Researcher: The target is a YozE SAM-like domain-containing protein from Roseococcus, possibly just one domain of it, and the binder is an antibody Fv.

Target sequence: MLSFQEYVETCRFEDSPEADFVQRAQADGRVAGASSWEELREYLEGELNADAEEMEAAKSVWQAFEQAQVR

Starting design: VH: EVQLVQSGAEVKKPGDSLKISCKGSGYTFTNFFIGWVRQKPGKGLEWMGIIYPRNSNTRYSPSSLGQVSISVDKSISTAYLQWSSLKASDTAMYYCAREFNDPKRLFTRGAFGYWGQGTLVTVSS VL: QSVLTQPPSVSAAPGQKVTISCSGSNSNLGKPRVSWYQQLPETAPKLLIYENNKRPSGIPDRFSGSKSGTSATLGITGLQTGDEADYYCGTGKGSSSPRVFGTGTKVTVL

Co-folded model of the target and the binder:
């Protein structure tokens, strides 16, 4: 299975909030090291005070990661 | 300590090529955008473009697109701004700048937090 | 293209307050995030304010920022002679850095 950390190192997003999130995931091991959406969401909301736009971007990337797992 | 150290001043003639550099230290070079900003004599700041060093994803301002090239050499933590043919109107101070990042934030958006000392480029016949 | 308009100059006596406006015409593509920069004579710009109203570590609280619609304001209270500089706003839609800078404002301490 592909880890979220492995996914974010190779995924591509256009200039977008999703691309901003991927950049931060590459720089923050607690973001990239999340093993579930719930773990990621709790960190983003609880410690990083992510707003709705930031959370939407993170969820979009996580959903793309989950789809890459199915391939 | 984050530092951006730029190459020295240049005196050139129209038509000359030039490559100026910006070396980053005190941080993981591939994790942060580097931008280039010019300031013509007596004028304000003008954004030229930005590069993400991890994958070389690059964006240019409309006035810079096709006029300059932005690149990186990750092995030496260095960003470049390059002209193939300088014009007198390219006379300016050129700054590199790194995005500001708060490690306790998901995004720290819309700011240059660290700046190089500038490279003065003078183009005259 | 978007232009961020600032007054060319403002001035006040030491200890007074000045405000610097930054007005844009291109706010309909998303929420711009305003940053403010100080450029002392013959030096590189220095970040004063990010995300409209936040100060980086080391920036005193007499520098403040606010934003309403397509307009932003930098406030400087307790004006000091060391505050004589050019001040620029910067914005960028959905970007991690500014892509447009204001026209600049020279602050003079009388």

How does it sit?

Modeller: All structures and effects on binding here are computed, not measured. H: and L: mark the heavy and light chains, target residues have no prefix, and numbering is sequential along each chain.

CDR-H3 lies against the target's helices, with H:L106 among F21, R24, L44, L48 and E54, and H:F107 against D20, F21 and E54. H:N31, H:F33, H:Y52 and H:E99 gather around Q23. Arginines form salt bridges at the acidic rim: H:R54 with E9, H:R105 with E54, H:R109 with E53 and E54, L:R33 with E53, and L:R99 with D15.

Researcher: What does H:F107Q do?

Modeller: It is predicted to be harmful, so the starting design remains the current lead. The ring rested against D20, F21 and E54, whereas the glutamine variant cannot be placed reliably. A polar amide is probably a poor substitute for that nonpolar surface.

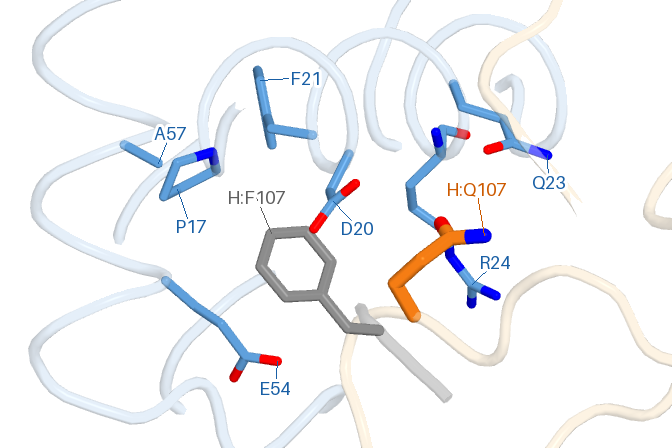
H:F107Q near target residues D20, F21 and E54, with the old side chain gray, the new one orange and the target's residues blue. Only one of the repeated predictions is pictured each time, with dashes for its possible hydrogen bonds; the text counts only contacts that most of the models share.

Researcher: And L:G92A, in CDR-L3?

Modeller: It is predicted to boost binding greatly, and becomes the current lead. Neither residue has a lasting contact with the target. Elsewhere, H:R59 settles against D15, H:R54 hydrogen-bonds to the Q26 backbone, and the backbones of H:L106 and L48 bond, while L:R99 loses its salt bridge to D15. Alanine restricts backbone freedom, so it may steady the loop, but that is an inference.

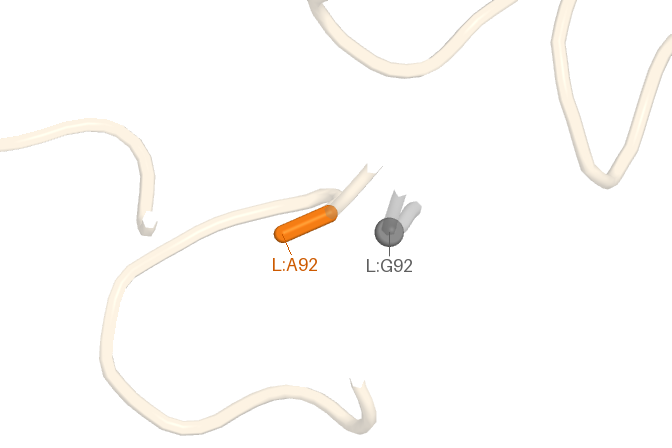
L:G92A, with no target residue close enough to be drawn.

Researcher: What about H:F32R+H:F107G?

Modeller: The predicted effect is strongly negative. In CDR-H1, phenylalanine only grazed Q23, and arginine grazes Q23 and A27. Glycine at H:107 gives up the packing against P17, D20, F21 and E54, and merely brushes R24 and E54. That lost surface is the likelier cause, though the edits are not separated.

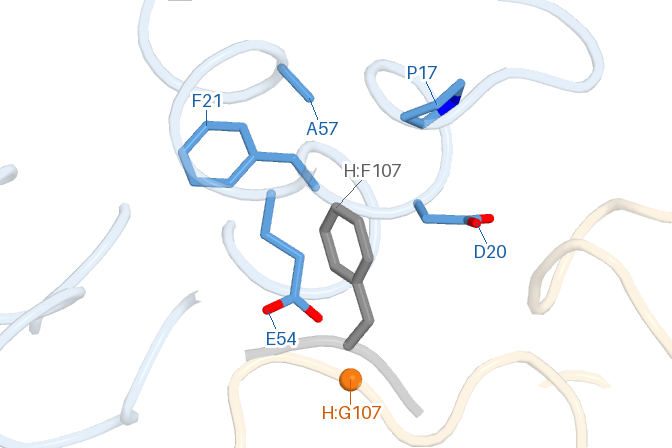
H:F107G with target residues P17, D20, F21, E54 and A57.

Researcher: How does H:F107W+L:G94I fare?

Modeller: It is predicted to be very harmful. H:F107 fitted against P17, D20, F21 and E54, and L:G94 in CDR-L3 just reached D20, but the variant has no dependable placement. Tryptophan might be too bulky, or the branched isoleucine might strain its loop.

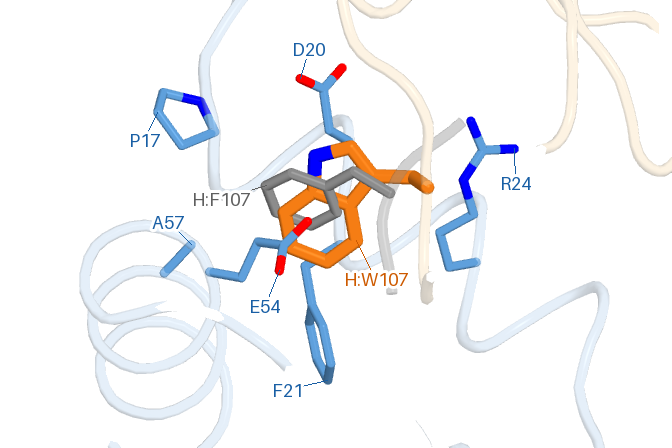
H:F107W with target residues P17, D20, F21, R24 and E54.

Researcher: And H:F107L?

Modeller: It is predicted to be harmless, with no real gain, so the current lead keeps phenylalanine. Leucine retains D20 and E54 and adds a backbone hydrogen bond to E54, but lets go of P17 and F21. The H:R59 contact with D15 and the L:R33 salt bridge with D51 also go. Apparently a moderately sized hydrophobic side chain suffices here, even without a ring.

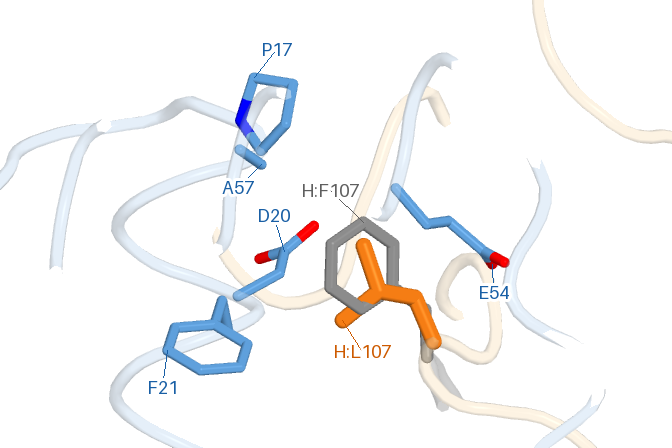
H:F107L with target residues P17, D20, F21 and E54.

Researcher: What happens with H:L106W+L:G94K?

Modeller: The pair is predicted to diminish binding sharply. H:L106 nestled among F21, R24, L44, L48 and E54, and L:G94 skimmed D20; afterwards the binding arrangement is uncertain. Tryptophan may overfill the leucine's pocket, although the lysine could share the blame.

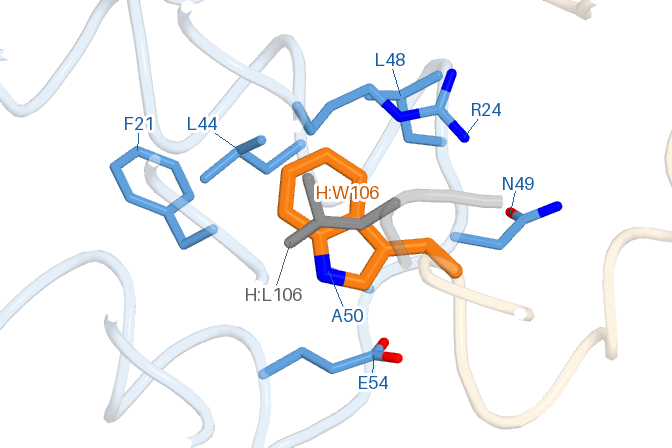
H:L106W with target residues F21, R24, L44, L48 and E54.

Researcher: What about L:S97Y, in CDR-L3?

Modeller: The predicted effect is large and negative. Serine hydrogen-bonded to D15, on a target loop, and with tyrosine no reliable complex emerges. Both carry a hydroxyl, so the ring's bulk is a plausible cause.

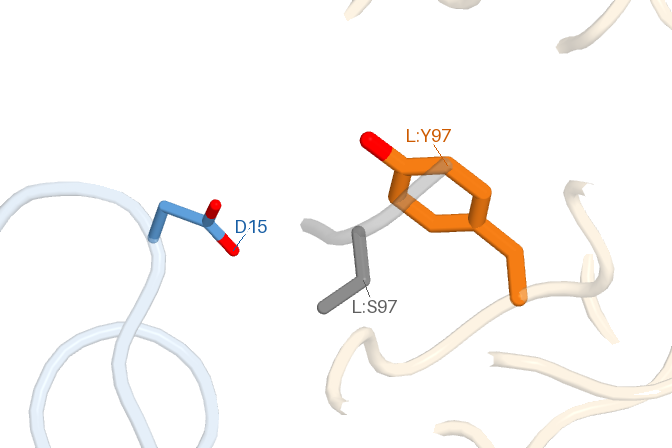
L:S97Y beside target residue D15, with the variant laid onto the earlier design's pose.

Researcher: And H:L106F?

Modeller: It is predicted to be very harmful. Phenylalanine still meets F21, R24, L44 and L48, but loses E54 and trades the backbone bond with L48 for one to R24. H:R105 loses its own backbone bond to R24. With so much contact retained, the size of the penalty is not fully explained. Together with the tryptophan variant, it suggests that this pocket suits leucine's shape better than a rigid ring.

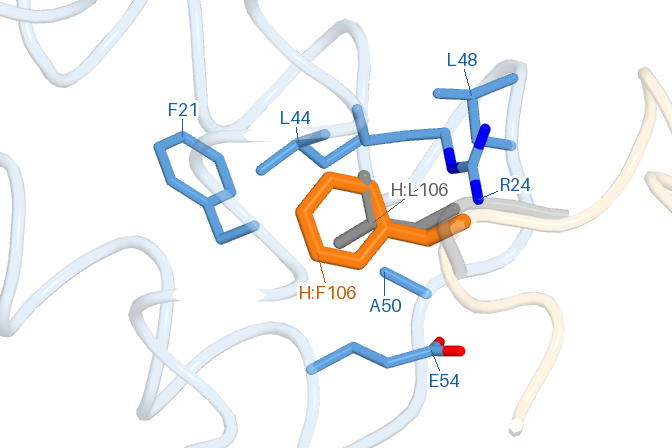
H:L106F with target residues F21, R24, L44, L48 and E54.

Researcher: How about H:N31K+H:R54H?

Modeller: Together they are predicted to diminish binding considerably. In CDR-H1, lysine stays against A27 but loses the backbone hydrogen bond to Q23. In CDR-H2, the shorter, mostly neutral histidine touches and hydrogen-bonds to E9, but loses arginine's salt bridge and its hold on Q26. H:L106 also slips away from F21. Either edit could be responsible.

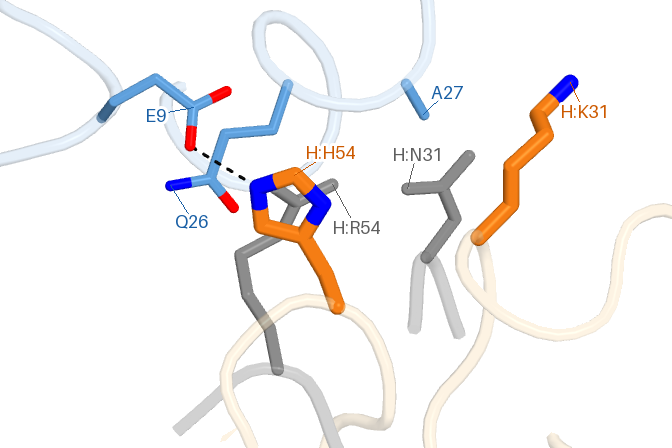
H:R54H and H:N31K with target residues E9, Q26 and A27.

Researcher: And H:N31E?

Modeller: Its predicted effect is strongly negative. Asparagine lay against A27 with its backbone bonded to Q23, while the glutamate variant finds no convincing position. Added negative charge may be unwelcome on this acidic target. Since the lysine variant also fared badly, side-chain length could matter too.

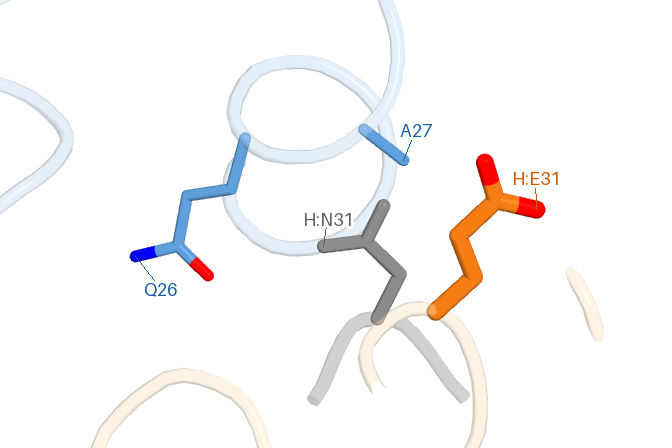
H:N31E with target residues Q26 and A27.

Researcher: What does H:F33L do, in the same loop?

Modeller: It is predicted to be harmful. The ring pressed against Q23, which leucine hardly reaches. The H:N31 bond to Q23 and the H:R109 salt bridge to E53 disappear as well. A broad, flat face probably supports this glutamine better than a smaller branched chain.

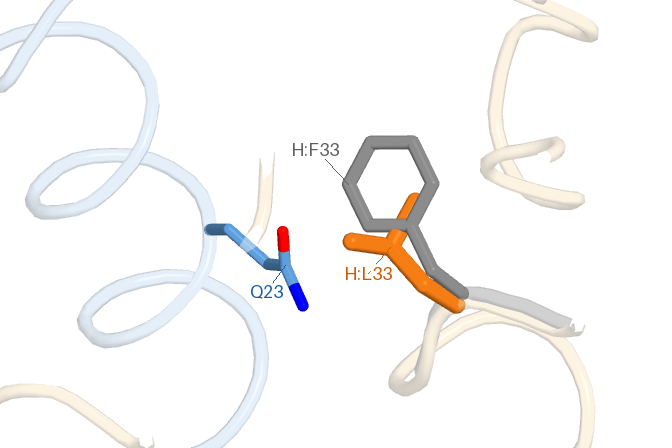
H:F33L with target residue Q23.

Researcher: What about L:K54R+L:G94L?

Modeller: The pair is predicted to be helpful, and both edits join L:G92A in the current lead. L:54, in CDR-L2, makes no persistent target contact as either residue. At L:94, glycine's glancing touch on D20 becomes leucine packing against S16, P17 and D20. H:P103 gains a backbone bond to R24, while H:R105 loses its salt bridge to E54, and L:S95 and L:S96 lose bonds to Q23 and D20, respectively.

The added packing is a plausible explanation, but no variant isolates it. Isoleucine and lysine at L:94 also came with other edits, so the three cannot be ranked.

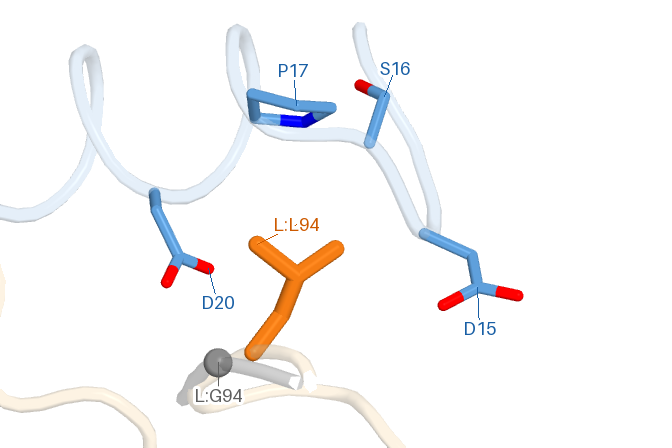
L:G94L with target residues D15, S16, P17 and D20.

Researcher: And H:R59P+L:S95Y?

Modeller: That is predicted to be very harmful. H:R59 in CDR-H2 formed a salt bridge with D15, and the L:S95 backbone in CDR-L3 bonded to D20. The variant's position is unresolved. Proline removes the charge and could distort the backbone, while tyrosine could crowd the interface; their shares are unknown.

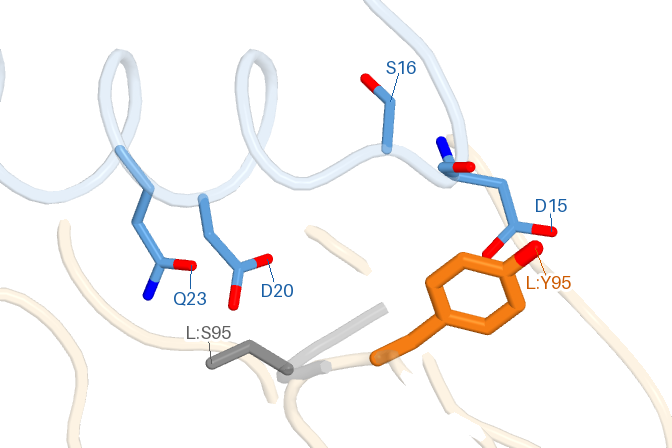
L:S95Y near target residues D15, S16, D20 and Q23, with the variant laid onto the earlier design's pose.

Researcher: What happens with L:S97A?

Modeller: It is predicted to leave binding about the same, and is not carried forward. The hydrogen bond to D15 goes, as does the H:R109 salt bridge to E53. The serine's bond therefore seems dispensable, which supports bulk as the trouble with tyrosine here.

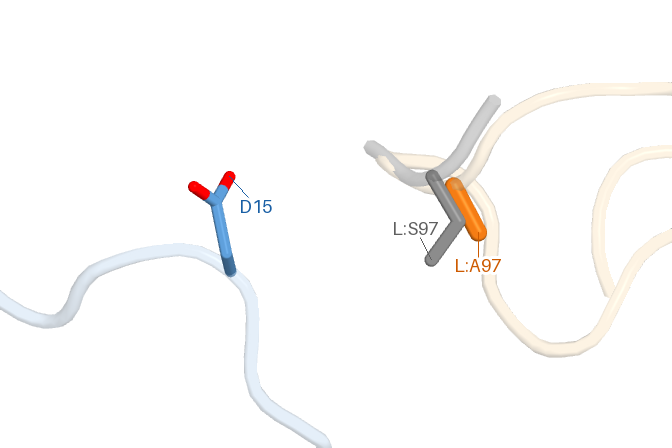
L:S97A with target residue D15.

Researcher: How does H:F107Y fare?

Modeller: It is predicted to diminish binding. Tyrosine keeps D20 and E54 but loses P17 and F21, and H:L106 loses A50. Leucine gave up P17 and F21 without a penalty, so those losses alone do not explain it. The hydroxyl may add unwelcome length and polarity, consistent with the glutamine result.

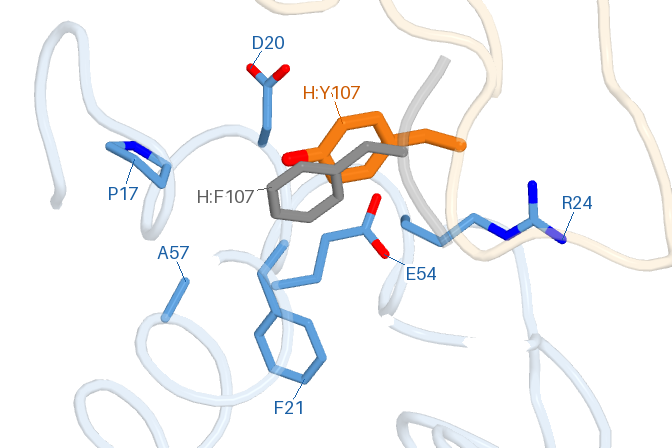
H:F107Y with target residues P17, D20, F21, R24 and E54.

Researcher: And H:N101Y, in CDR-H3?

Modeller: The predicted effect is positive, and this variant becomes the current lead. Asparagine hydrogen-bonded to R24, whereas tyrosine lies against it. Aromatic rings pair well with arginine through stacking and cation–π attraction, which may explain the gain. It comes despite the loss of backbone bonds from H:K104 to N49 and from H:L106 to L48.

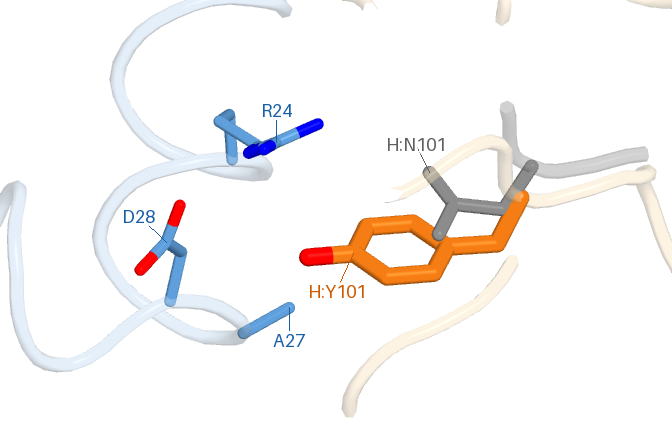
H:N101Y with target residues R24, A27 and D28.

Researcher: What about H:E99Q, in that loop too?

Modeller: It is predicted to be harmful. Both residues hydrogen-bond to Q23. Around them, H:D102 loses its backbone bond to R24 and H:F107 loses P17, while L:L94 and L:S95 gain contacts with D15 and D20, respectively. These shifts give no clear explanation, though the charged carboxylate may accept a stronger hydrogen bond or help organize the loop.

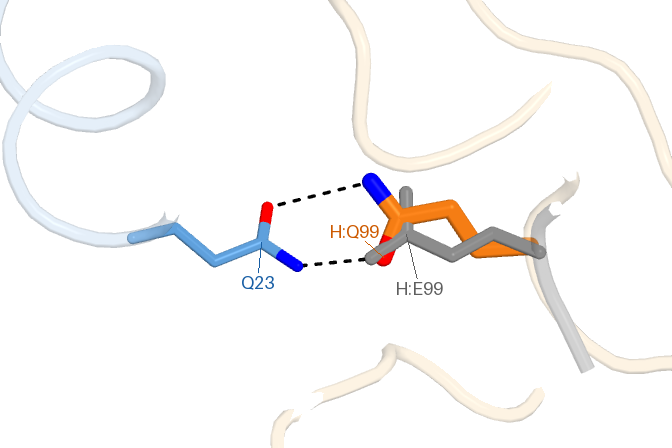
H:E99Q with target residue Q23.

Researcher: And L:S95G?

Modeller: It is predicted to diminish binding greatly. The backbone bond to D20 survives, and the only notable loss is between H:F107 and P17, so the contacts hardly account for it. Glycine might make CDR-L3 too flexible.

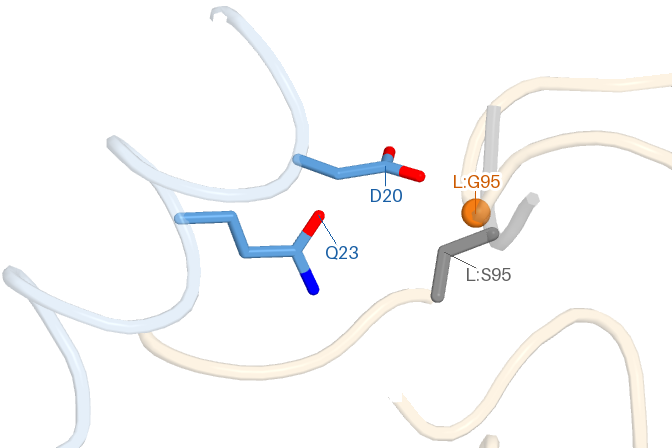
L:S95G with target residues D20 and Q23.

Researcher: Which design comes out best overall?

Modeller: The one carrying H:N101Y+L:K54R+L:G92A+L:G94L. It is predicted to bind far better than the starting design, and its interface is modelled with confidence.

Final design: VH: EVQLVQSGAEVKKPGDSLKISCKGSGYTFTNFFIGWVRQKPGKGLEWMGIIYPRNSNTRYSPSSLGQVSISVDKSISTAYLQWSSLKASDTAMYYCAREFYDPKRLFTRGAFGYWGQGTLVTVSS VL: QSVLTQPPSVSAAPGQKVTISCSGSNSNLGKPRVSWYQQLPETAPKLLIYENNRRPSGIPDRFSGSKSGTSATLGITGLQTGDEADYYCGTAKLSSSPRVFGTGTKVTVL

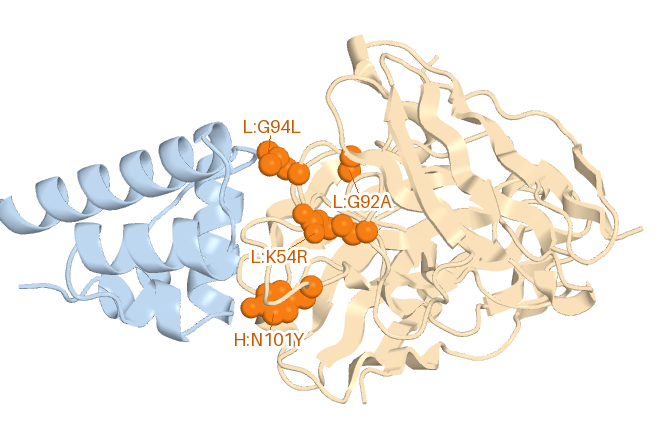
The whole final complex, with the target pale blue, the binder pale orange and the side chains that differ from the start as orange spheres.

Researcher: So what does this target want from a binder?

Modeller: The predictions favor well-fitted hydrophobic side chains from CDR-H3: leucine at H:106, in the pocket lined by F21, L44 and L48, and phenylalanine or leucine at H:107, against D20 and E54. They favor aromatic faces on the target's long polar side chains, with H:F33 on Q23 and H:Y101 on R24, along with keeping H:N31 and H:E99 beside Q23.

In CDR-L3, they favor alanine at L:92, serine at L:95 and a small residue at L:97. Leucine at L:94 covers P17, though its predicted benefit comes only in company with L:K54R. The best design also retains arginines facing the acidic rim at E9, D15, D51, E53 and E54, although some salt bridges can be lost without a predicted penalty.

The predictions argue against aromatic rings at H:106, polar side chains at H:107, glutamate at H:31, bulk at L:97 and glycine at L:95. Glycine and tryptophan at H:107 also look unfavorable, though that evidence comes only from paired edits.